The target is a phage transcriptional regulator of the RinA family, or possibly one domain of it. Its binding site lies along helices that mix nonpolar side chains with charged ones of both signs.

Target sequence: MNNELFRKVEARLYDMYKKIKMINCLKRECESLQEHADMIMKDIKRSNISIEAEMYLGIDYSSINVQTSHNGDSYMDRELIAAITRLENEWRYVRRKLIKKHEKIREIERSILTLKNNIEMLSEENKRFIELKYGDKRSIPEIADMLNMGRTTAYRKREELISDIAQWC

The starting design is a 70-residue minibinder: SEKVKKLQEEFLKELKELAKTEPEFAKLLLKIYKEGIKLLESDKDAEEYFAFLRVAIDLWRKKKAKEANS

In silico complex, binder last:
Amino acid sequence: MNNELFRKVEARLYDMYKKIKMINCLKRECESLQEHADMIMKDIKRSNISIEAEMYLGIDYSSINVQTSHNGDSYMDRELIAAITRLENEWRYVRRKLIKKHEKIREIERSILTLKNNIEMLSEENKRFIELKYGDKRSIPEIADMLNMGRTTAYRKREELISDIAQWC
Amino acid sequence: SEKVKKLQEEFLKELKELAKTEPEFAKLLLKIYKEGIKLLESDKDAEEYFAFLRVAIDLWRKKKAKEANS
Repeated sequence: MNNELFRKVEARLYDMYKKIKMINCLKRECESLQEHADMIMKDIKRSNISIEAEMYLGIDYSSINVQTSHNGDSYMDRELIAAITRLENEWRYVRRKLIKKHEKIREIERSILTLKNNIEMLSEENKRFIELKYGDKRSIPEIADMLNMGRTTAYRKREELISDIAQWC
Repeated sequence: SEKVKKLQEEFLKELKELAKTEPEFAKLLLKIYKEGIKLLESDKDAEEYFAFLRVAIDLWRKKKAKEANS
């Protein structure tokens, strides 16, 4: 295998692990956005409870003094509608961001799917080697120490793995 | 899904009835509904969304019931 092909395969492996880290970061951002959306829905439901409490306590915006009672019913309607609309707009904003990040995750997942699946079929030792080399960016001497193998054996394993991966075309 | 389709049908039926007596509120709900359904990714999202729409209708009906007693 020529040197150029070897480096291209290594670049694909480094790129795959970078993209896996990007996916994980995006997923954490989605978790935060989902929590935000859930909190907005909780606040909408609380608006129902707050209005019931006002009705139970006998507070009636339509019965406030002559000036406010003439506008009170209309004011109460506008305040309720504005609150629901504001929370709905906020929820939609969060949902749009969430959907966009989910689309980005799927795009990145598709771009690495074949390579990732082929690597998952390797032995556990070979998967660990590739992860240490290309995910954690460890040197071959470090990997040899971590996996209890000789340095010559580790260099040979890298060459064999890259050669095998190159044939997956 | 079948459950979400049933929730949607129930809401639209209720919206039609509401439009006969509360046209401005029905217009608001229709606007909210049309924008919100574009943002649902799962049946759980849809169930929560239709629960919100039901809360809005319930609040309006409580207001109307109170006004009818005055």

All structures and binding effects here are model predictions, and experiments might show something different.

## Mutant 1: Lys66His

The Lys66His variant probably binds about as strongly as the start, which remains the running best. Lys66, in the binder's third helix, only grazes target Ile59, and histidine finds no lasting partner, so little seems to be lost or gained.

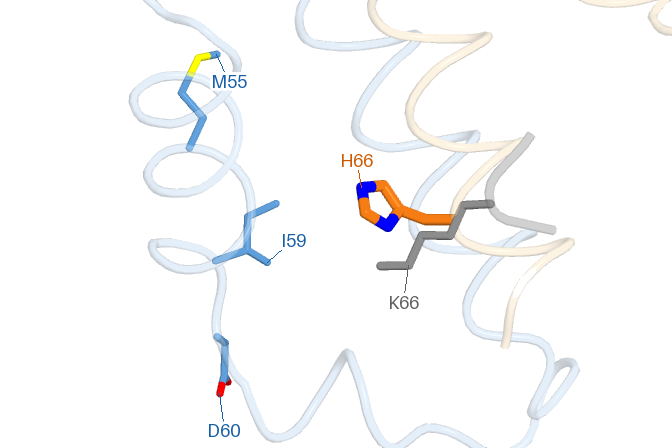
Lys66His near target Met55, Ile59 and Asp60, with the old side chain gray, the new one orange and target residues blue. Only one of the repeated predictions is pictured each time, with dashes for its possible hydrogen bonds; only those that persist from model to model count as bonds in the text.

## Mutant 2: Gly36Glu

Should Gly36Glu be adopted, the target is predicted to be held far more weakly. Gly36, in the binder's second helix, just brushes target Trp91. The mutant cannot be placed reliably, perhaps because this spot has no room for a long, charged side chain.

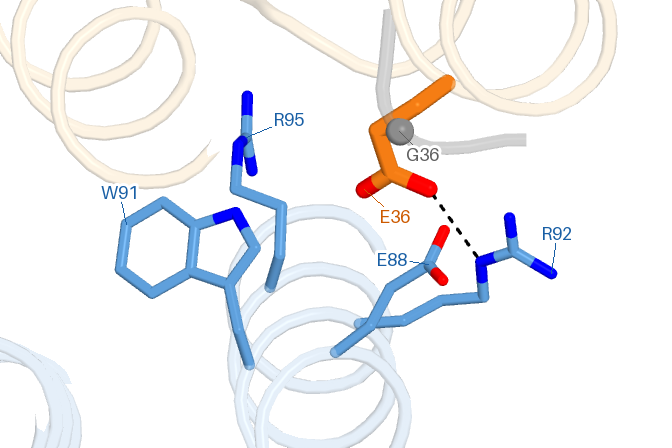
Gly36Glu beside target Glu88, Trp91, Arg92 and Arg95.

## Mutant 3: Glu41Ile

Predicted binding with Glu41Ile worsens sharply. From the binder's loop, Glu41 forms a salt bridge with target Arg95, rests against Ile99 and His102, and hydrogen-bonds to that histidine. Isoleucine can supply neither polar interaction, which may explain why no dependable complex emerges.

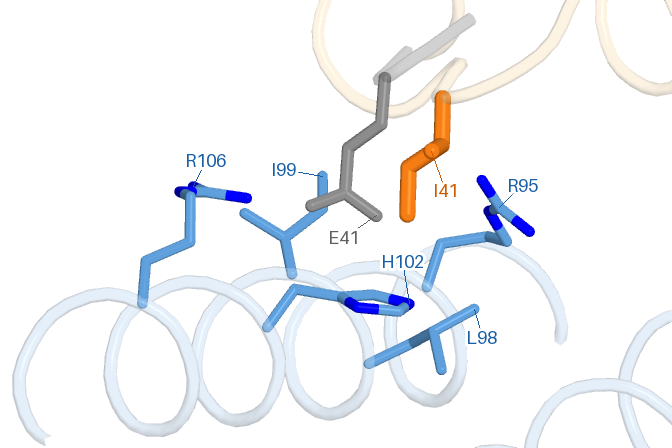
Glu41Ile among target Arg95, Ile99 and His102.

## Mutant 4: Glu41Val

Basically, Glu41Val pushes computed binding far downward and leaves the binder's placement uncertain. Valine is smaller than isoleucine but also nonpolar, so trimming bulk apparently does not make up for losing glutamate's carboxylate.

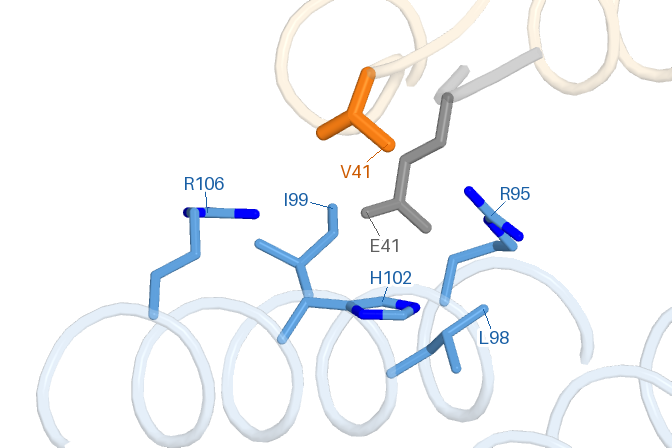
Glu41Val near target Arg95, Ile99 and His102.

## Mutant 5: Ala56Leu

Here Ala56Leu keeps predicted binding roughly steady. On the third helix, leucine turns alanine's faint contact with target Ile84 into real packing. Added contact does not always pay, and the start remains the running best.

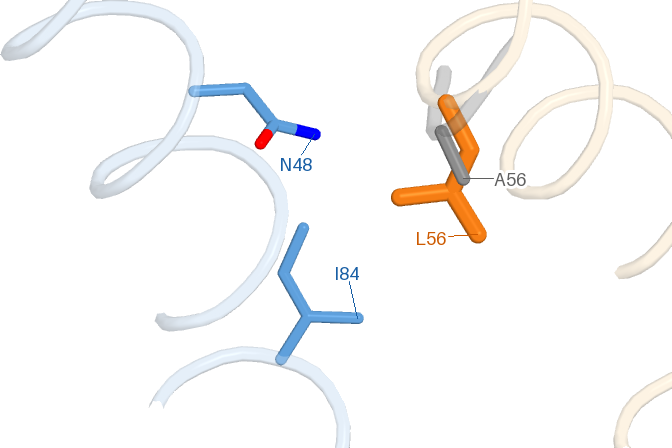
Ala56Leu with target Asn48 and Ile84.

## Mutant 6: Leu40Phe

The Leu40Phe variant is predicted to bind much more strongly and becomes the running best. Both side chains reach from the loop to target Trp91, but an aromatic ring plausibly fits tryptophan's broad surface better. Elsewhere, binder Ala56 settles against target Ile84 and binder Lys63 against target Met55.

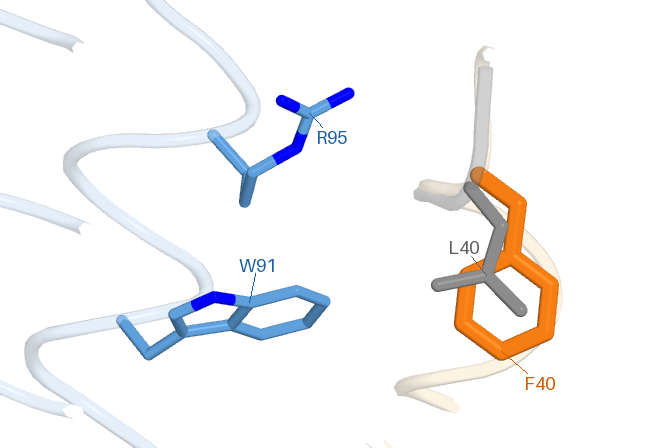
Leu40Phe beside target Trp91 and Arg95.

## Mutant 7: Glu41Asp

Should Glu41Asp be adopted, a far weaker hold is expected, with no trustworthy bound arrangement. Aspartate keeps the charge but is one carbon shorter. This suggests that engaging target Arg95 and His102 takes reach as well as charge.

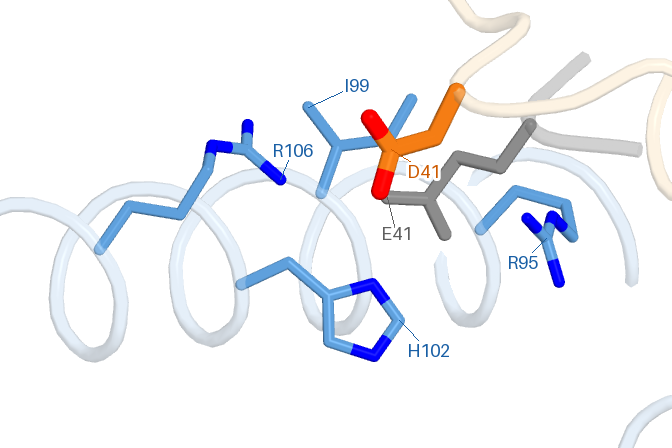
Glu41Asp near target Arg95, Ile99 and His102.

## Mutant 8: Asp45Asn

Modelled binding with Asp45Asn worsens greatly, and the complex becomes poorly defined. Asp45, on the binder's third helix, forms another salt bridge to target Arg95. Asparagine is similar in size but neutral, pointing to lost charge as the cause.

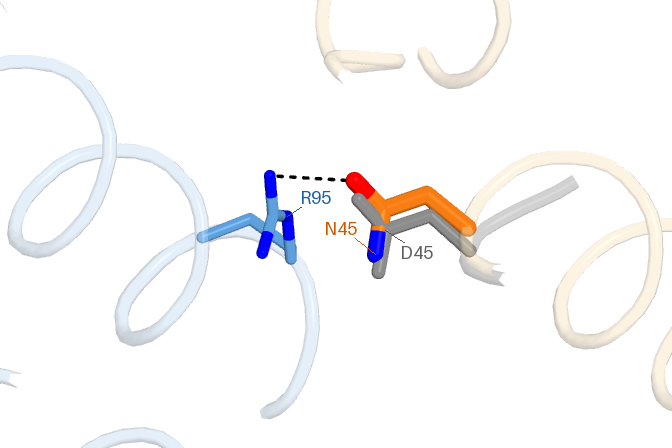
Asp45Asn with target Arg95.

## Mutant 9: Ile32Phe

Basically, Ile32Phe pushes predicted binding upward, and it joins Leu40Phe in the running best. On the second helix, isoleucine lies against target Glu88, while phenylalanine covers Thr85 too. Even polar residues offer carbon surfaces for a ring to rest on.

Packing also shifts elsewhere. Binder Asp45, Ala51 and Phe52 pick up target Arg95, Met41 and Ile40, respectively, while binder Leu28, Glu35 and Lys63 ease away from target Ile81, Arg92 and Met55. The gain may partly reflect this reseating.

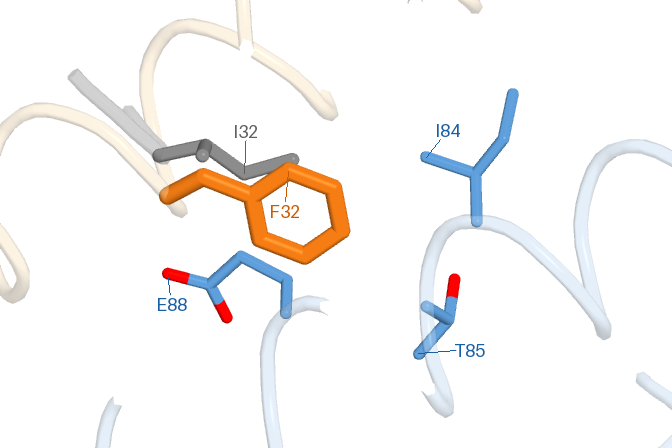
Ile32Phe beside target Ile84, Thr85 and Glu88.

## Mutant 10: Glu41Trp

Here Glu41Trp lowers predicted binding steeply. Tryptophan leans on target His102 and Arg106 but gives up the Arg95 salt bridge, the His102 hydrogen bond and the Ile99 contact. Binder Leu28 regains target Ile81, while binder Ala51 and Phe52 lose some packing. Bulk seems a poor replacement for glutamate's polar bonds.

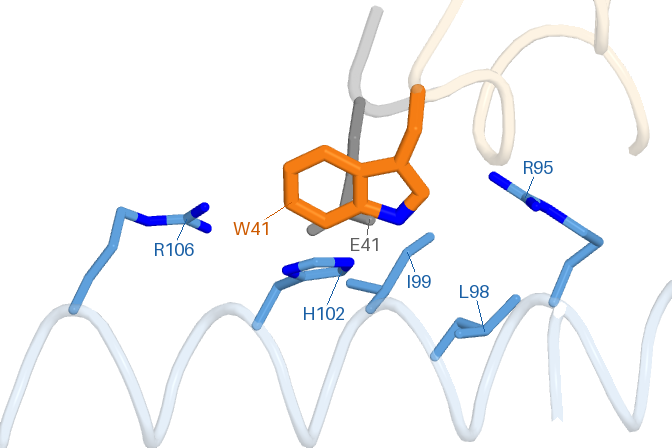
Glu41Trp among target Arg95, Ile99, His102 and Arg106.

## Mutant 11: Ala51Glu+Lys66Leu

The Ala51Glu+Lys66Leu variant is expected to bind more strongly, and both third-helix swaps enter the running best. Binder Glu51 keeps alanine's contact with target Met41 and adds packing and a salt bridge with Lys45. Binder Leu66 nestles against target Met55 and Tyr61, where lysine had no stable partner. Binder Val55 also gains contact with target Asn48. Both swaps make chemical sense, but neither is tested alone, so the credit cannot be divided.

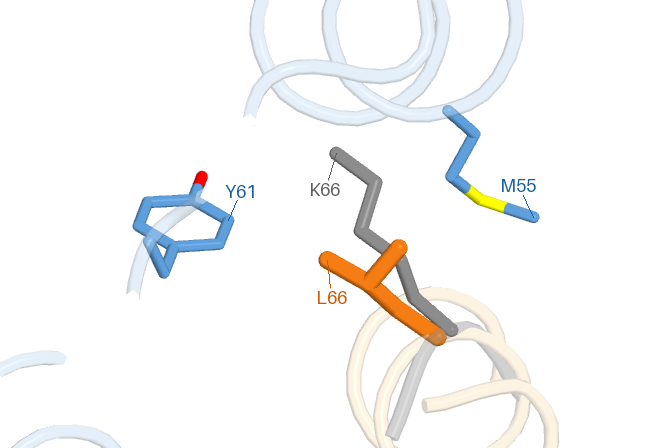
Lys66Leu near target Met55 and Tyr61, with the old binder overlaid on the new pose.

## Mutant 12: Leu39Ile

Should Leu39Ile be adopted, the target is predicted to be held more weakly. In the binder's loop, Leu39 touches target Trp91, Arg92, Arg95, Arg96 and Ile99, with a backbone hydrogen bond to Arg95. Isoleucine loses that bond and the Arg96 contact, possibly because branching nearer the backbone shifts the loop. Binder Glu35 gains packing with target Arg92, while binder Val55 loses it with target Asn48.

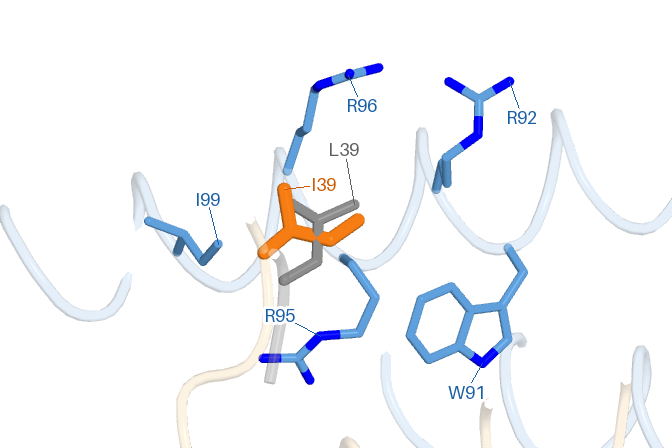
Leu39Ile among target Trp91, Arg92, Arg95, Arg96 and Ile99.

## Mutant 13: Phe52Asp

Computed binding with Phe52Asp worsens drastically, leaving no reliable placement. From the binder's third helix, Phe52 fits against target Ile40, Ile44, Leu87 and Glu88. Aspartate would likely leave this mostly nonpolar patch unfilled and bring a repelling charge near that glutamate.

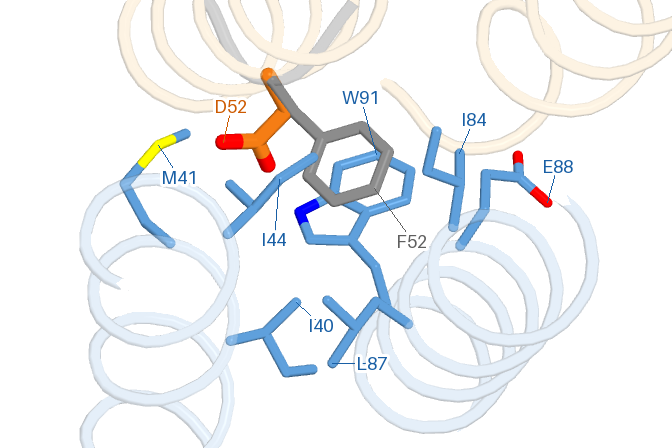
Phe52Asp, overlaid on the earlier design's pose, among target Ile40, Ile44, Leu87 and Glu88.

## Mutant 14: Glu35Asp

Basically, Glu35Asp moves predicted binding almost nowhere, and it is not kept. Either acid on the second helix only skims target Arg92, so length seems to matter little here.

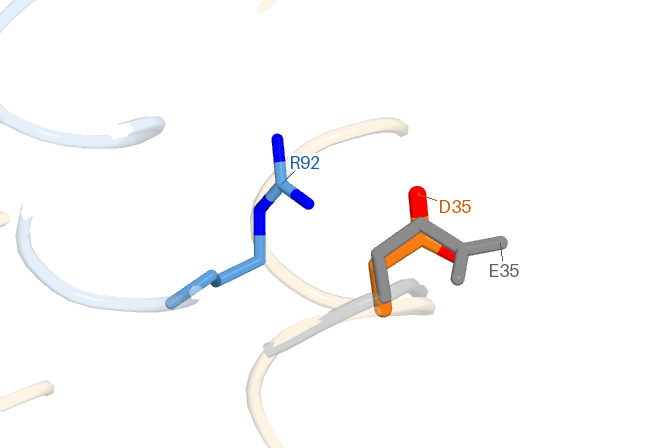
Glu35Asp beside target Arg92.

## Mutant 15: Tyr49Ile+Leu66Asp

Here Tyr49Ile+Leu66Asp lowers modelled binding severely, and no convincing complex results. Tyr49, on the binder's third helix, lies against target Glu88 and Trp91 and hydrogen-bonds to the former. Isoleucine lacks both its ring and its hydroxyl. Binder Asp66, meanwhile, would put a charge where leucine meets target Met55 and Tyr61. Either swap, or both, could be responsible.

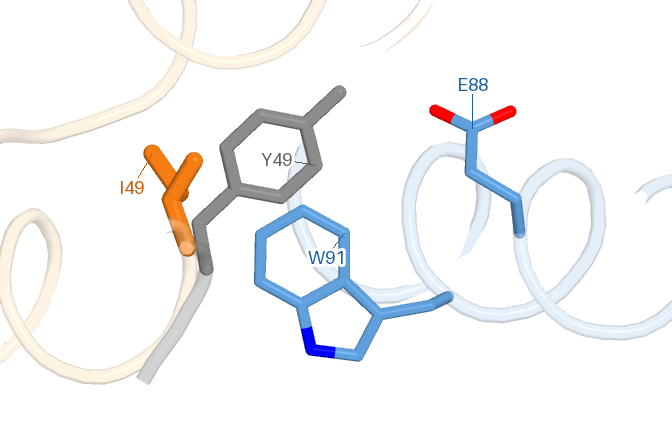
Tyr49Ile with target Glu88 and Trp91.

## Mutant 16: Glu67Lys

The Glu67Lys variant is predicted to bind about as strongly, so the running best stands. Near the end of the third helix, lysine replaces a like-charge encounter with target Asp77 by a salt bridge. The contacts do not explain why this brings no gain.

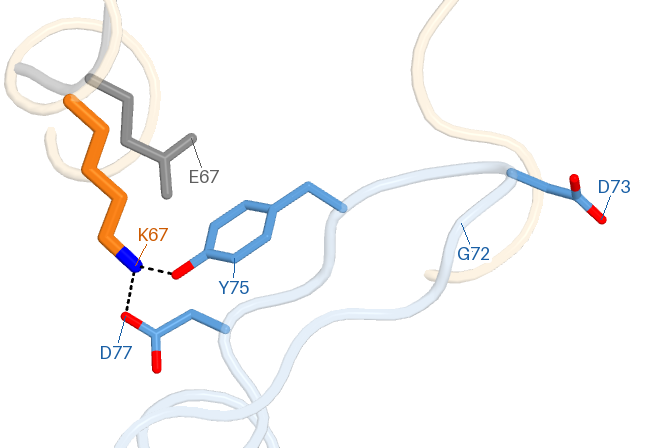
Glu67Lys near target Asp73, Tyr75 and Asp77.

## What the target wants

The best design overall is mutant 11, carrying Ile32Phe+Leu40Phe+Ala51Glu+Lys66Leu. Its interface is modelled with confidence, and its predicted binding is far better than that of the start.

Final sequence: SEKVKKLQEEFLKELKELAKTEPEFAKLLLKFYKEGIKLFESDKDAEEYFEFLRVAIDLWRKKKALEANS

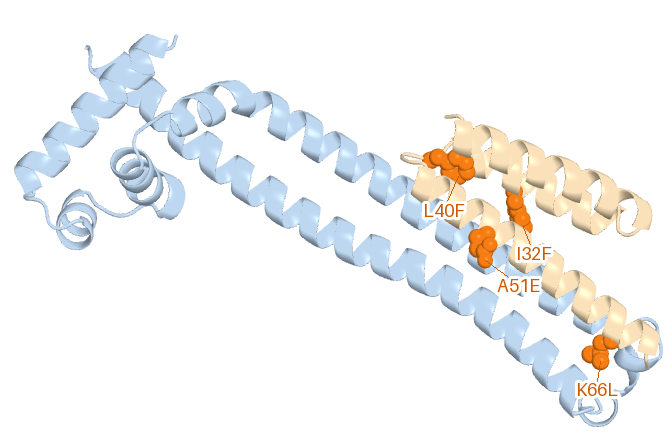
The final complex, with the target pale blue, the binder pale orange and side chains that differ from the start as orange spheres.

The predictions favor a binder loop fitted closely around target Trp91 and Arg95. On the binder, that means leucine at 39, phenylalanine at 40 and glutamate at 41, supported by aspartate at 45. Along the binder's helices, they favor phenylalanine at 32, against target Thr85 and Glu88, and at 52, against target Ile40, Ile44 and Leu87. Binder Glu51 and Leu66 are favored as a pair, and Tyr49 looks worth keeping, though it is only tested in a double swap.

In the binder, the predictions argue against shortening Glu41 or making it hydrophobic, neutralizing Asp45, putting isoleucine at 39, or placing an acid at 36 or 52. They show little benefit from a shorter acid at 35, extra bulk at 56 or a reversed charge at 67.